# Fitting a minibinder to the strands of EutQ

How does a small protein hold on to a surface made of β-strands? Exposed backbone groups need hydrogen-bond partners, nonpolar side chains need cover, and polar groups pay a price for leaving water. Our target, the ethanolamine utilisation protein EutQ from Roseobacteraceae, poses all these problems together.

Target sequence: MTMRIVTFLNDGNGGTKLGYKPVELHGPENFLSGTSLMMSDSYPCKRYFFSEIPPGYSSSKDFSSRRQLCVLLSGEIELTSSTGDVQNFVAGNVILLEDVDYERPGRTIRITSEYAARVLAIQLD

Starting 64-residue minibinder: MPDFEIVVDGDTYTVTGDDPDIEYLAFPVNVEDDDDPDYVPFVVLKIPKSGSISAQLVAAKRRR

Folding the sequences together gives this model.
């Protein structure tokens, strides 16, 4: 089983572009009692944290200092790459940020919901 | 309550960690181009009492 994760990558010109990362899941496994699971490899993480971004927030200087897997827990976000690709995200969407070598401004972020966006950030390194 | 419960589209999925020395946090997610509608994806954080945190993408079989 393969899942495709939306990712933002460096575009080779100091900016960002939209992409997809395939993640292989293996199994089924029953170590989580009573449920048949397919699972990816385990990813070591340095830290995780939660953040809240107020409604109406907008910035053309959004950046990632570290590779991170982000889960949108609530709210709606619009991201725009340096190449002009626009992607909208809603609660439950997963984003892999790998554009760590970009120059500012890298991405544009805009909170599009009437309530704050809450994000779980899992920093892979 | 069970170790943790995940509610997706009104359905409840119970996920129980097997290692008592690890805390499991599960977050239901949606992924691009879902290959198998019989499975529900989520992200699991594994937080041991000592050692490094890890994350895993997991898909549980949907009840039908």
């Amino acid at each position: 089983m393969t899942m495709r994760i939306v990712t933002f990558l460096n575009d080779g010109n100091g900016g960002t572009k939209l992409g997809y990362k395939p993640v292989e899941l293996h199994g089924p496994e029953n170590f989580l009692s009573g449920t048949s699971l397919m699972m990816s490899d385990s990813y070591p993480c340095k830290r995780y944290f939660f953040s809240e971004i107020p409604p109406g927030y907008s910035s053309s200087k959004d950046f990632s200092s570290r590779r991170q897997l982000c889960v949108l827990l609530s709210g709606e976000i619009e991201l725009t790459s340096s190449t002009g690709d626009v992607q909208n995200f809603v609660a439950g969407n997963v984003i892999l940020l790998e554009d760590v070598d970009y120059e500012r401004p890298g991405r544009t972020i805009r909170i599009t919901s009437e309530y704050a966006a809450r994000v779980l950030a899992i920093q892979l390194d | 309550m069970p170790d943790f419960e995940i509610v997706v589209d009104g359905d409840t999925y119970t996920v129980t960690g097997d290692d008592p020395d690890i805390e499991y946090l599960a977050f239901p997610v949606n992924v691009e181009d879902d290959d198998d509608p019989d499975y529900v994806p989520f992200v699991v954080l594994k937080i041991p009492k000592s050692g490094s945190i890890s994350a895993q993408l997991v898909a549980a079989k949907r009840r039908r």

Every structure and every effect on binding described here is computed, not measured. Substitutions are always in the binder, and each variant is compared with the template, the best design so far.

## The fifth strand and an early loop

The binder's fifth strand pairs with the target's backbone. Could you say whether A55S with Q56R, both on that strand, favours binding? The prediction is neutral, so the template stays. Ser55 keeps alanine's backbone bond to target Tyr43 and its contact with target Ile122. Arg56 rests against target Ser42, giving up glutamine's contacts with target Met39 and Ser40.

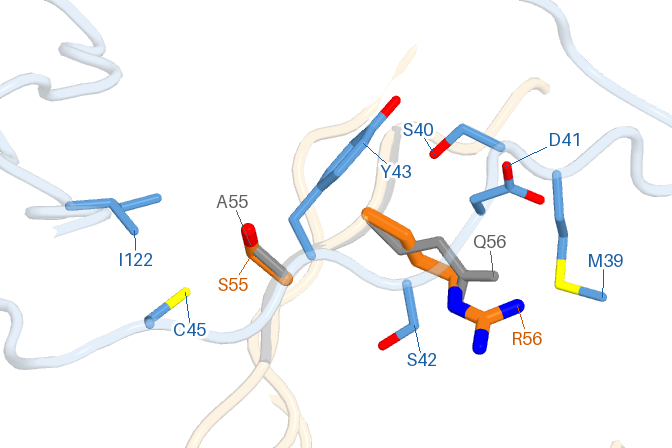
A55S and Q56R near target Met39, Ser42 and Tyr43, with old side chains gray, new ones orange and target residues blue. These views use one predicted model apiece and draw its polar contacts as dashes; the text counts only contacts that most of the models share.

Is the loop substitution D18L expected to enhance or reduce affinity? It is expected to enhance it, and Leu18 joins the template. Asp18 lies against target Phe31, whereas leucine finds no lasting partner. The benefit may be indirect: binder Pro2 and Phe4 now meet target Met39, and binder Ile6 meets target Leu37.

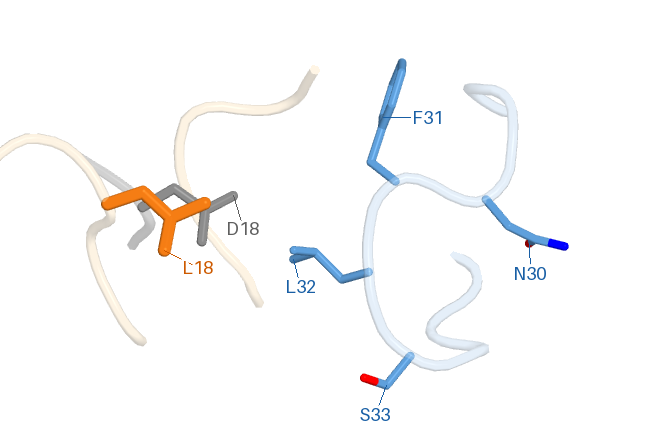
D18L near target Asn30, Phe31, Leu32 and Ser33.

Is binding preserved, improved or reduced after Q56V and L57F in the fifth strand? Predicted binding improves, and both are carried forward. Val56 still touches target Met39 and Ser42, though it cannot make glutamine's hydrogen bond to target Ser40. Phe57 keeps leucine's contacts with target Ile5 and Val23 and also reaches target Met3, Tyr43, Leu69 and Val94. The ring plausibly fills this hydrophobic pocket better, although either substitution could contribute.

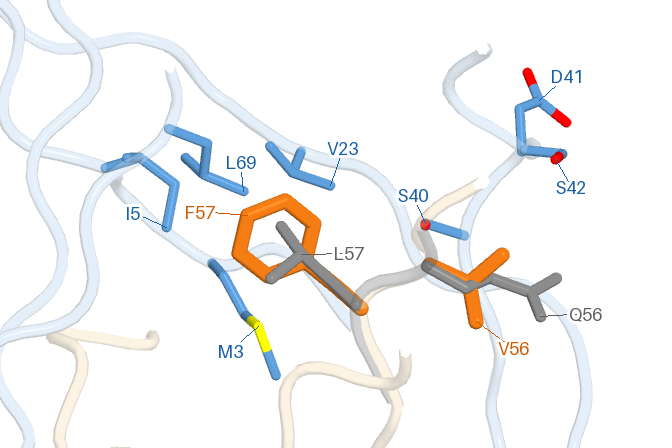
L57F and Q56V among target Met3, Ile5, Val23, Ser42 and Leu69.

## The amino terminus, loops and strand surfaces

Would M1W at the terminus, with D34N in a loop, be favourable? No, the pair is predicted to be unfavourable. Binder Met1 only brushes the target around Phe31, while Trp1 settles against target Pro28. Asn34 loses aspartate's hydrogen bonds to target Thr2, which may cost more than the tryptophan gains.

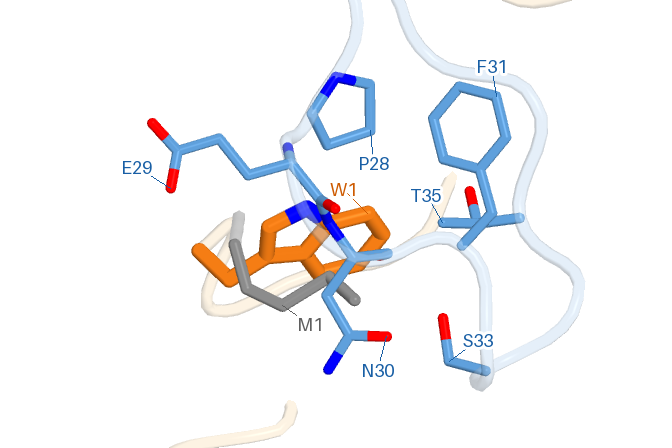
M1W near target Pro28, Glu29 and Phe31.

Should K46R in the fourth strand, with V56Q, raise or lower affinity? It is expected to fall sharply. Lys46 has no stable contact, and arginine merely grazes target Ser42. Gln56 recovers the bond to target Ser40 but loses valine's packing against target Met39 and Ser42. A hydrogen bond may not repay lost packing.

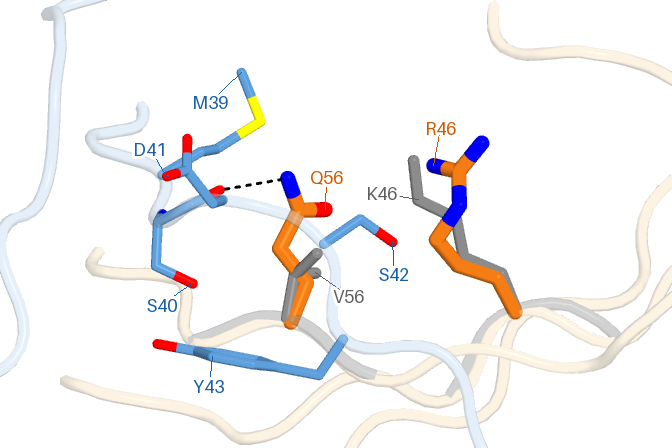
V56Q and K46R near target Met39, Ser40 and Ser42.

Does V58Y, in the fifth strand, preserve, improve or reduce binding? It greatly reduces predicted binding. Both side chains lie against target Leu37 and Met39, but with tyrosine, binder Pro2, Phe4 and Glu5 lose contacts. The bulky ring probably crowds the binder's first strand.

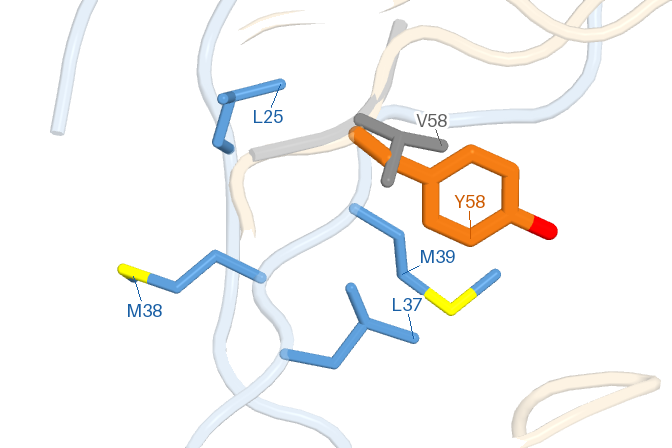
V58Y beside target Leu37 and Met39.

Is V29N in a loop, together with F57N, a favourable change? No, it is predicted to be strongly unfavourable, and the binder cannot be placed reliably. In the template, Val29 covers target Val71 and Val94, while Phe57 occupies its pocket. Polar amides are presumably poor replacements in such oily surroundings.

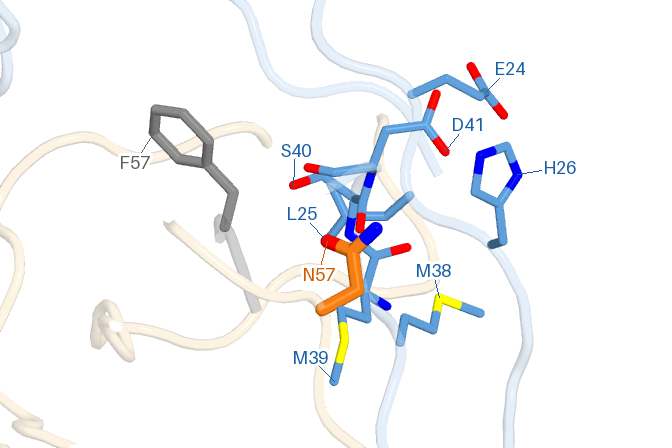
F57N, overlaid on the template's pose, near target Leu25, Met38 and Ser40.

Do you expect E32R in a loop and S54K in the fifth strand to enhance or reduce affinity? The expected reduction is large. Glu32 makes a salt bridge and a backbone bond with target Arg4; arginine loses both and bonds to target Gln87, perhaps repelled by the like charge. Lys54 touches target Ser42 without serine's hydrogen bond.

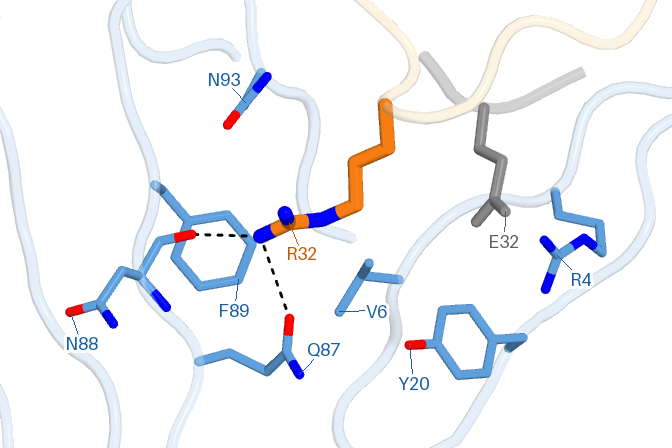
E32R near target Arg4 and Gln87.

## The first strand, central loop and paired edge

What becomes of binding after F4Y in the first strand, with L18M? Modelled binding is reduced. Phe4 spans target Leu37 and Met39, but tyrosine keeps only the leucine contact. Met18 loses even Leu18's faint touch on target Phe31.

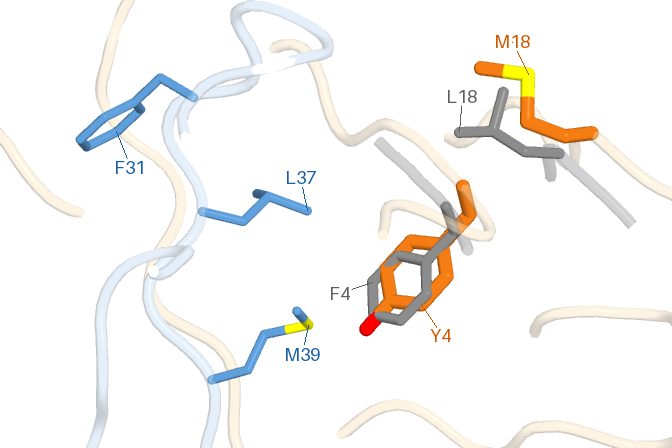
F4Y and L18M near target Phe31, Leu37 and Met39.

Could you say whether N30S in the central loop, with V56A, is favourable? It is computed to be very unfavourable. Ser30 keeps the backbone bond to target Gly92 but loses asparagine's packing there and its bond to target Asn93. Alanine seems too short to replace Val56 against target Met39.

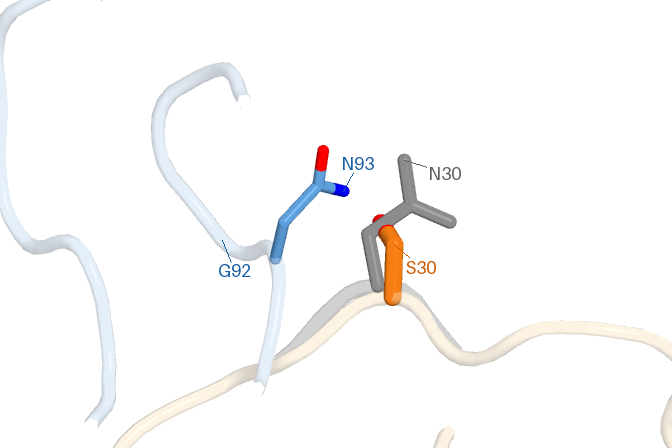
N30S beside target Gly92 and Asn93.

Is combining F4Y with N30S likely to enhance or reduce affinity? It is expected to reduce it. This time Tyr4 retains both target Leu37 and Met39, and Ser30 bonds to target Asn93. Binder Pro2, however, leaves target Glu29, Phe31 and Leu37, which may outweigh new hydrogen bonds along the first strand.

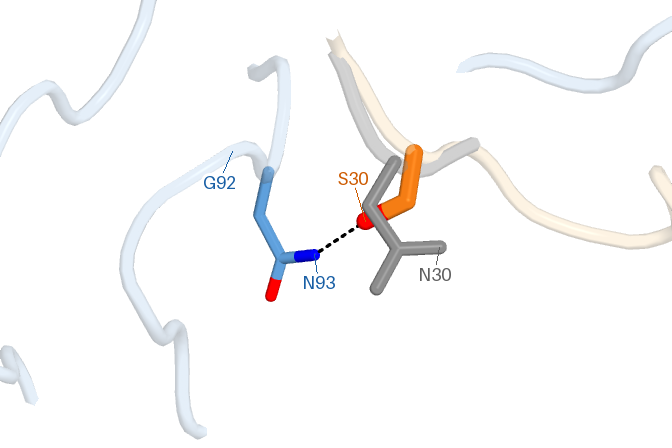
N30S with target Gly92 and Asn93.

Is binding preserved, improved or reduced by A55L alone? It is predicted to be preserved, and the template keeps alanine. Leucine retains target Ile122 and adds packing against target Tyr43 and Cys45. Binder Pro2 and Glu5 lose contacts, possibly cancelling the gain.

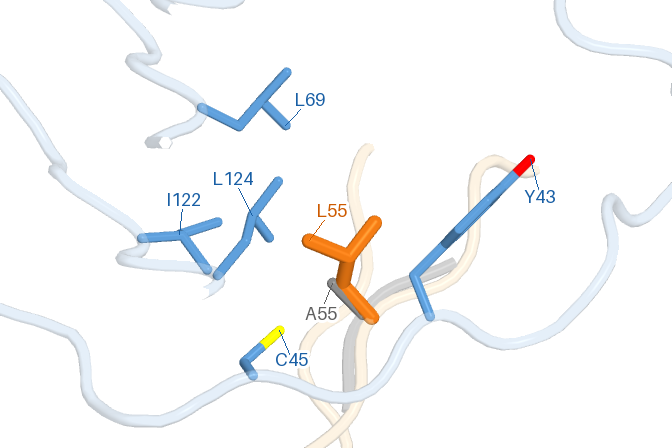
A55L among target Tyr43, Cys45, Leu69 and Ile122.

Would F4Y with V29K favour binding? No, the prediction is unfavourable. Tyr4 loses target Met39, while Lys29 leaves target Val71 and lies along target Met3, Ile5 and Val94. Lysine's carbon chain can pack, but its charge probably suits this patch poorly.

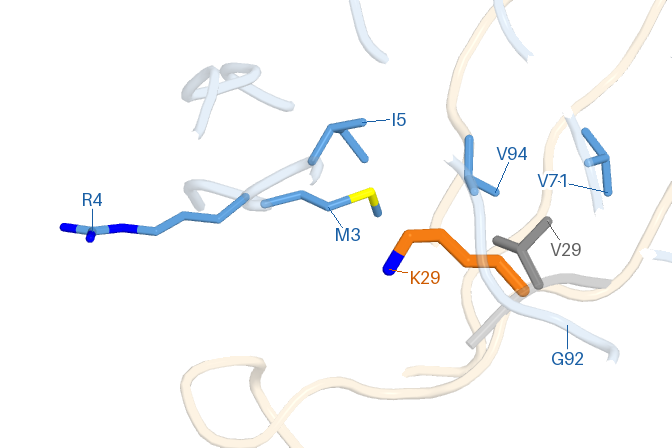
V29K near target Met3, Ile5, Val71 and Val94.

Are A55M and K61F, toward opposite ends of the fifth strand, expected to strengthen or weaken affinity? They are expected to weaken it greatly. Met55 touches target Ser42, Tyr43 and Pro44, and Phe61 touches target Leu37. Yet the backbone bonds that alanine and lysine make to target Tyr43 and Ser36 disappear, suggesting that the strand pairing shifts.

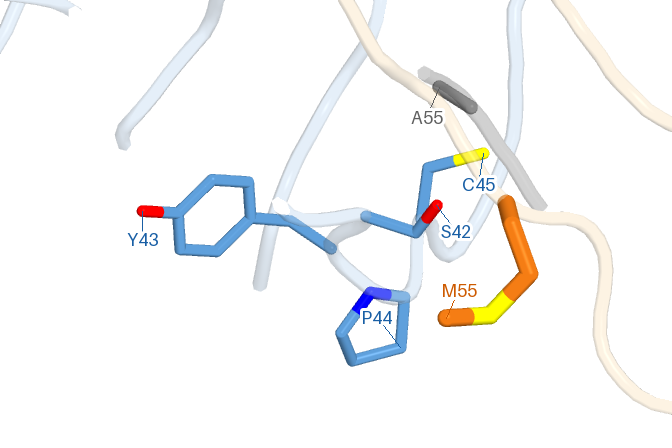
A55M near target Ser42, Tyr43 and Pro44, with the template overlaid on the variant's pose.

How does binding fare after E5L in the first strand, with A55S? Predicted binding drops steeply, and no dependable arrangement emerges. Glu5 rests on target Phe31 and hydrogen-bonds to target Ser33 and Thr35, bonds a leucine side chain cannot make. Since A55S is tolerated in an earlier pairing, suspicion falls on E5L, though it is not tested alone.

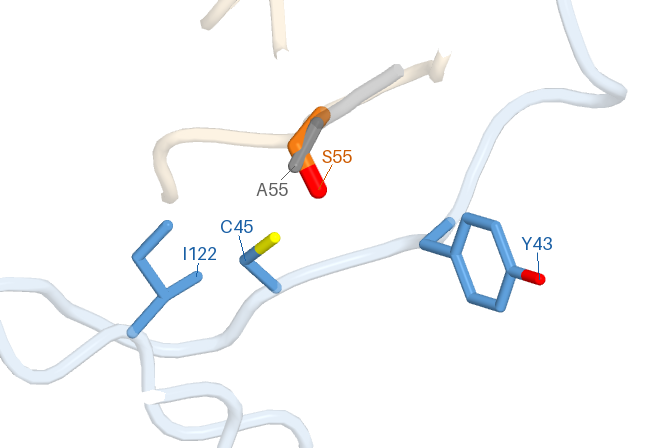
A55S, overlaid on the template's pose, near target Tyr43, Cys45 and Ile122.

Is the loop substitution D35G, with A55L, favourable? Yes, it is predicted to be, and both enter the template. Leu55 extends alanine's packing on target Ile122 to target Tyr43, Cys45 and Leu69. Asp35 has no regular partner, and glycine only skims target Met1. Because A55L alone is neutral, D35G appears to matter, by itself or with the leucine. Its contacts do not explain why; glycine may relax the loop.

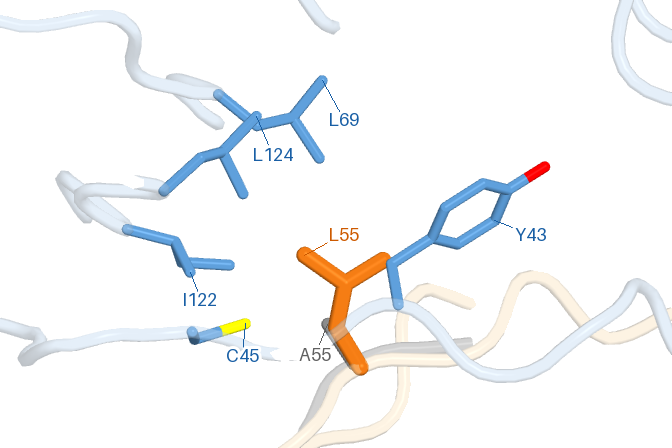
A55L beside target Tyr43, Cys45, Leu69 and Ile122.

Should F27Y in the third strand, with S54H, enhance or reduce affinity? A large reduction is expected, and the binder's position becomes uncertain. Phe27 sits against target Phe50 and Leu120, where a hydroxyl may be hard to bury. Histidine may also disrupt Ser54's hydrogen bond to target Ser42.

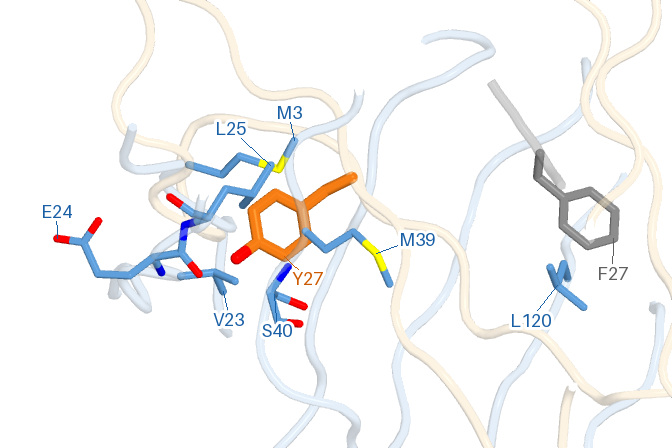
F27Y, overlaid on the template's pose, near target Met3, Val23 and Leu120.

## The whole interface

The best design carries D18L, D35G, A55L, Q56V and L57F, and is predicted to bind far better than the starting design.

Its sequence: MPDFEIVVDGDTYTVTGLDPDIEYLAFPVNVEDDGDPDYVPFVVLKIPKSGSISLVFVAAKRRR

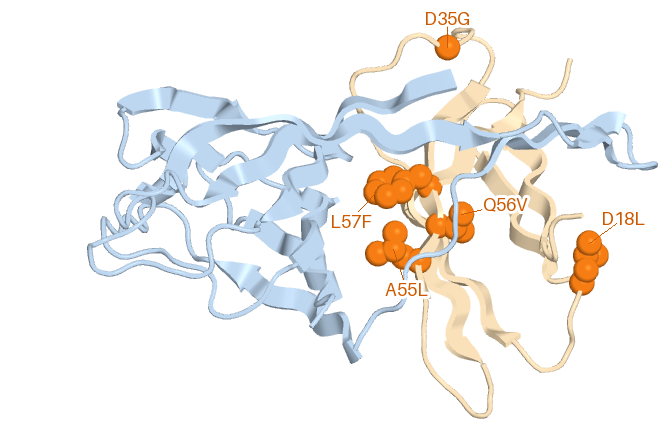
The final complex, with the target pale blue, the binder pale orange and side chains that differ from the start as orange spheres.

What, then, does EutQ want? The predictions favour a fifth strand whose backbone, at binder positions 55, 57, 59 and 61, pairs with target Tyr43, Ser40, Met38 and Ser36. On that strand they favour phenylalanine in the pocket at 57, compact valines at 56 and 58, and alanine or leucine at 55. Nonpolar Phe4, Phe27 and Val29 extend the binder's packing, while its Glu5, Asn30, Glu32, Asp34 and Ser54 supply hydrogen bonds. Leucine at 18 and glycine at 35 seem to help indirectly.

The predictions argue against tyrosine at binder position 58. Less certainly, because these substitutions come in pairs, they discourage added hydroxyls at 4 and 27, polar side chains at 29 and 57, positive charge facing target Arg4, and changes that unpair the fifth strand.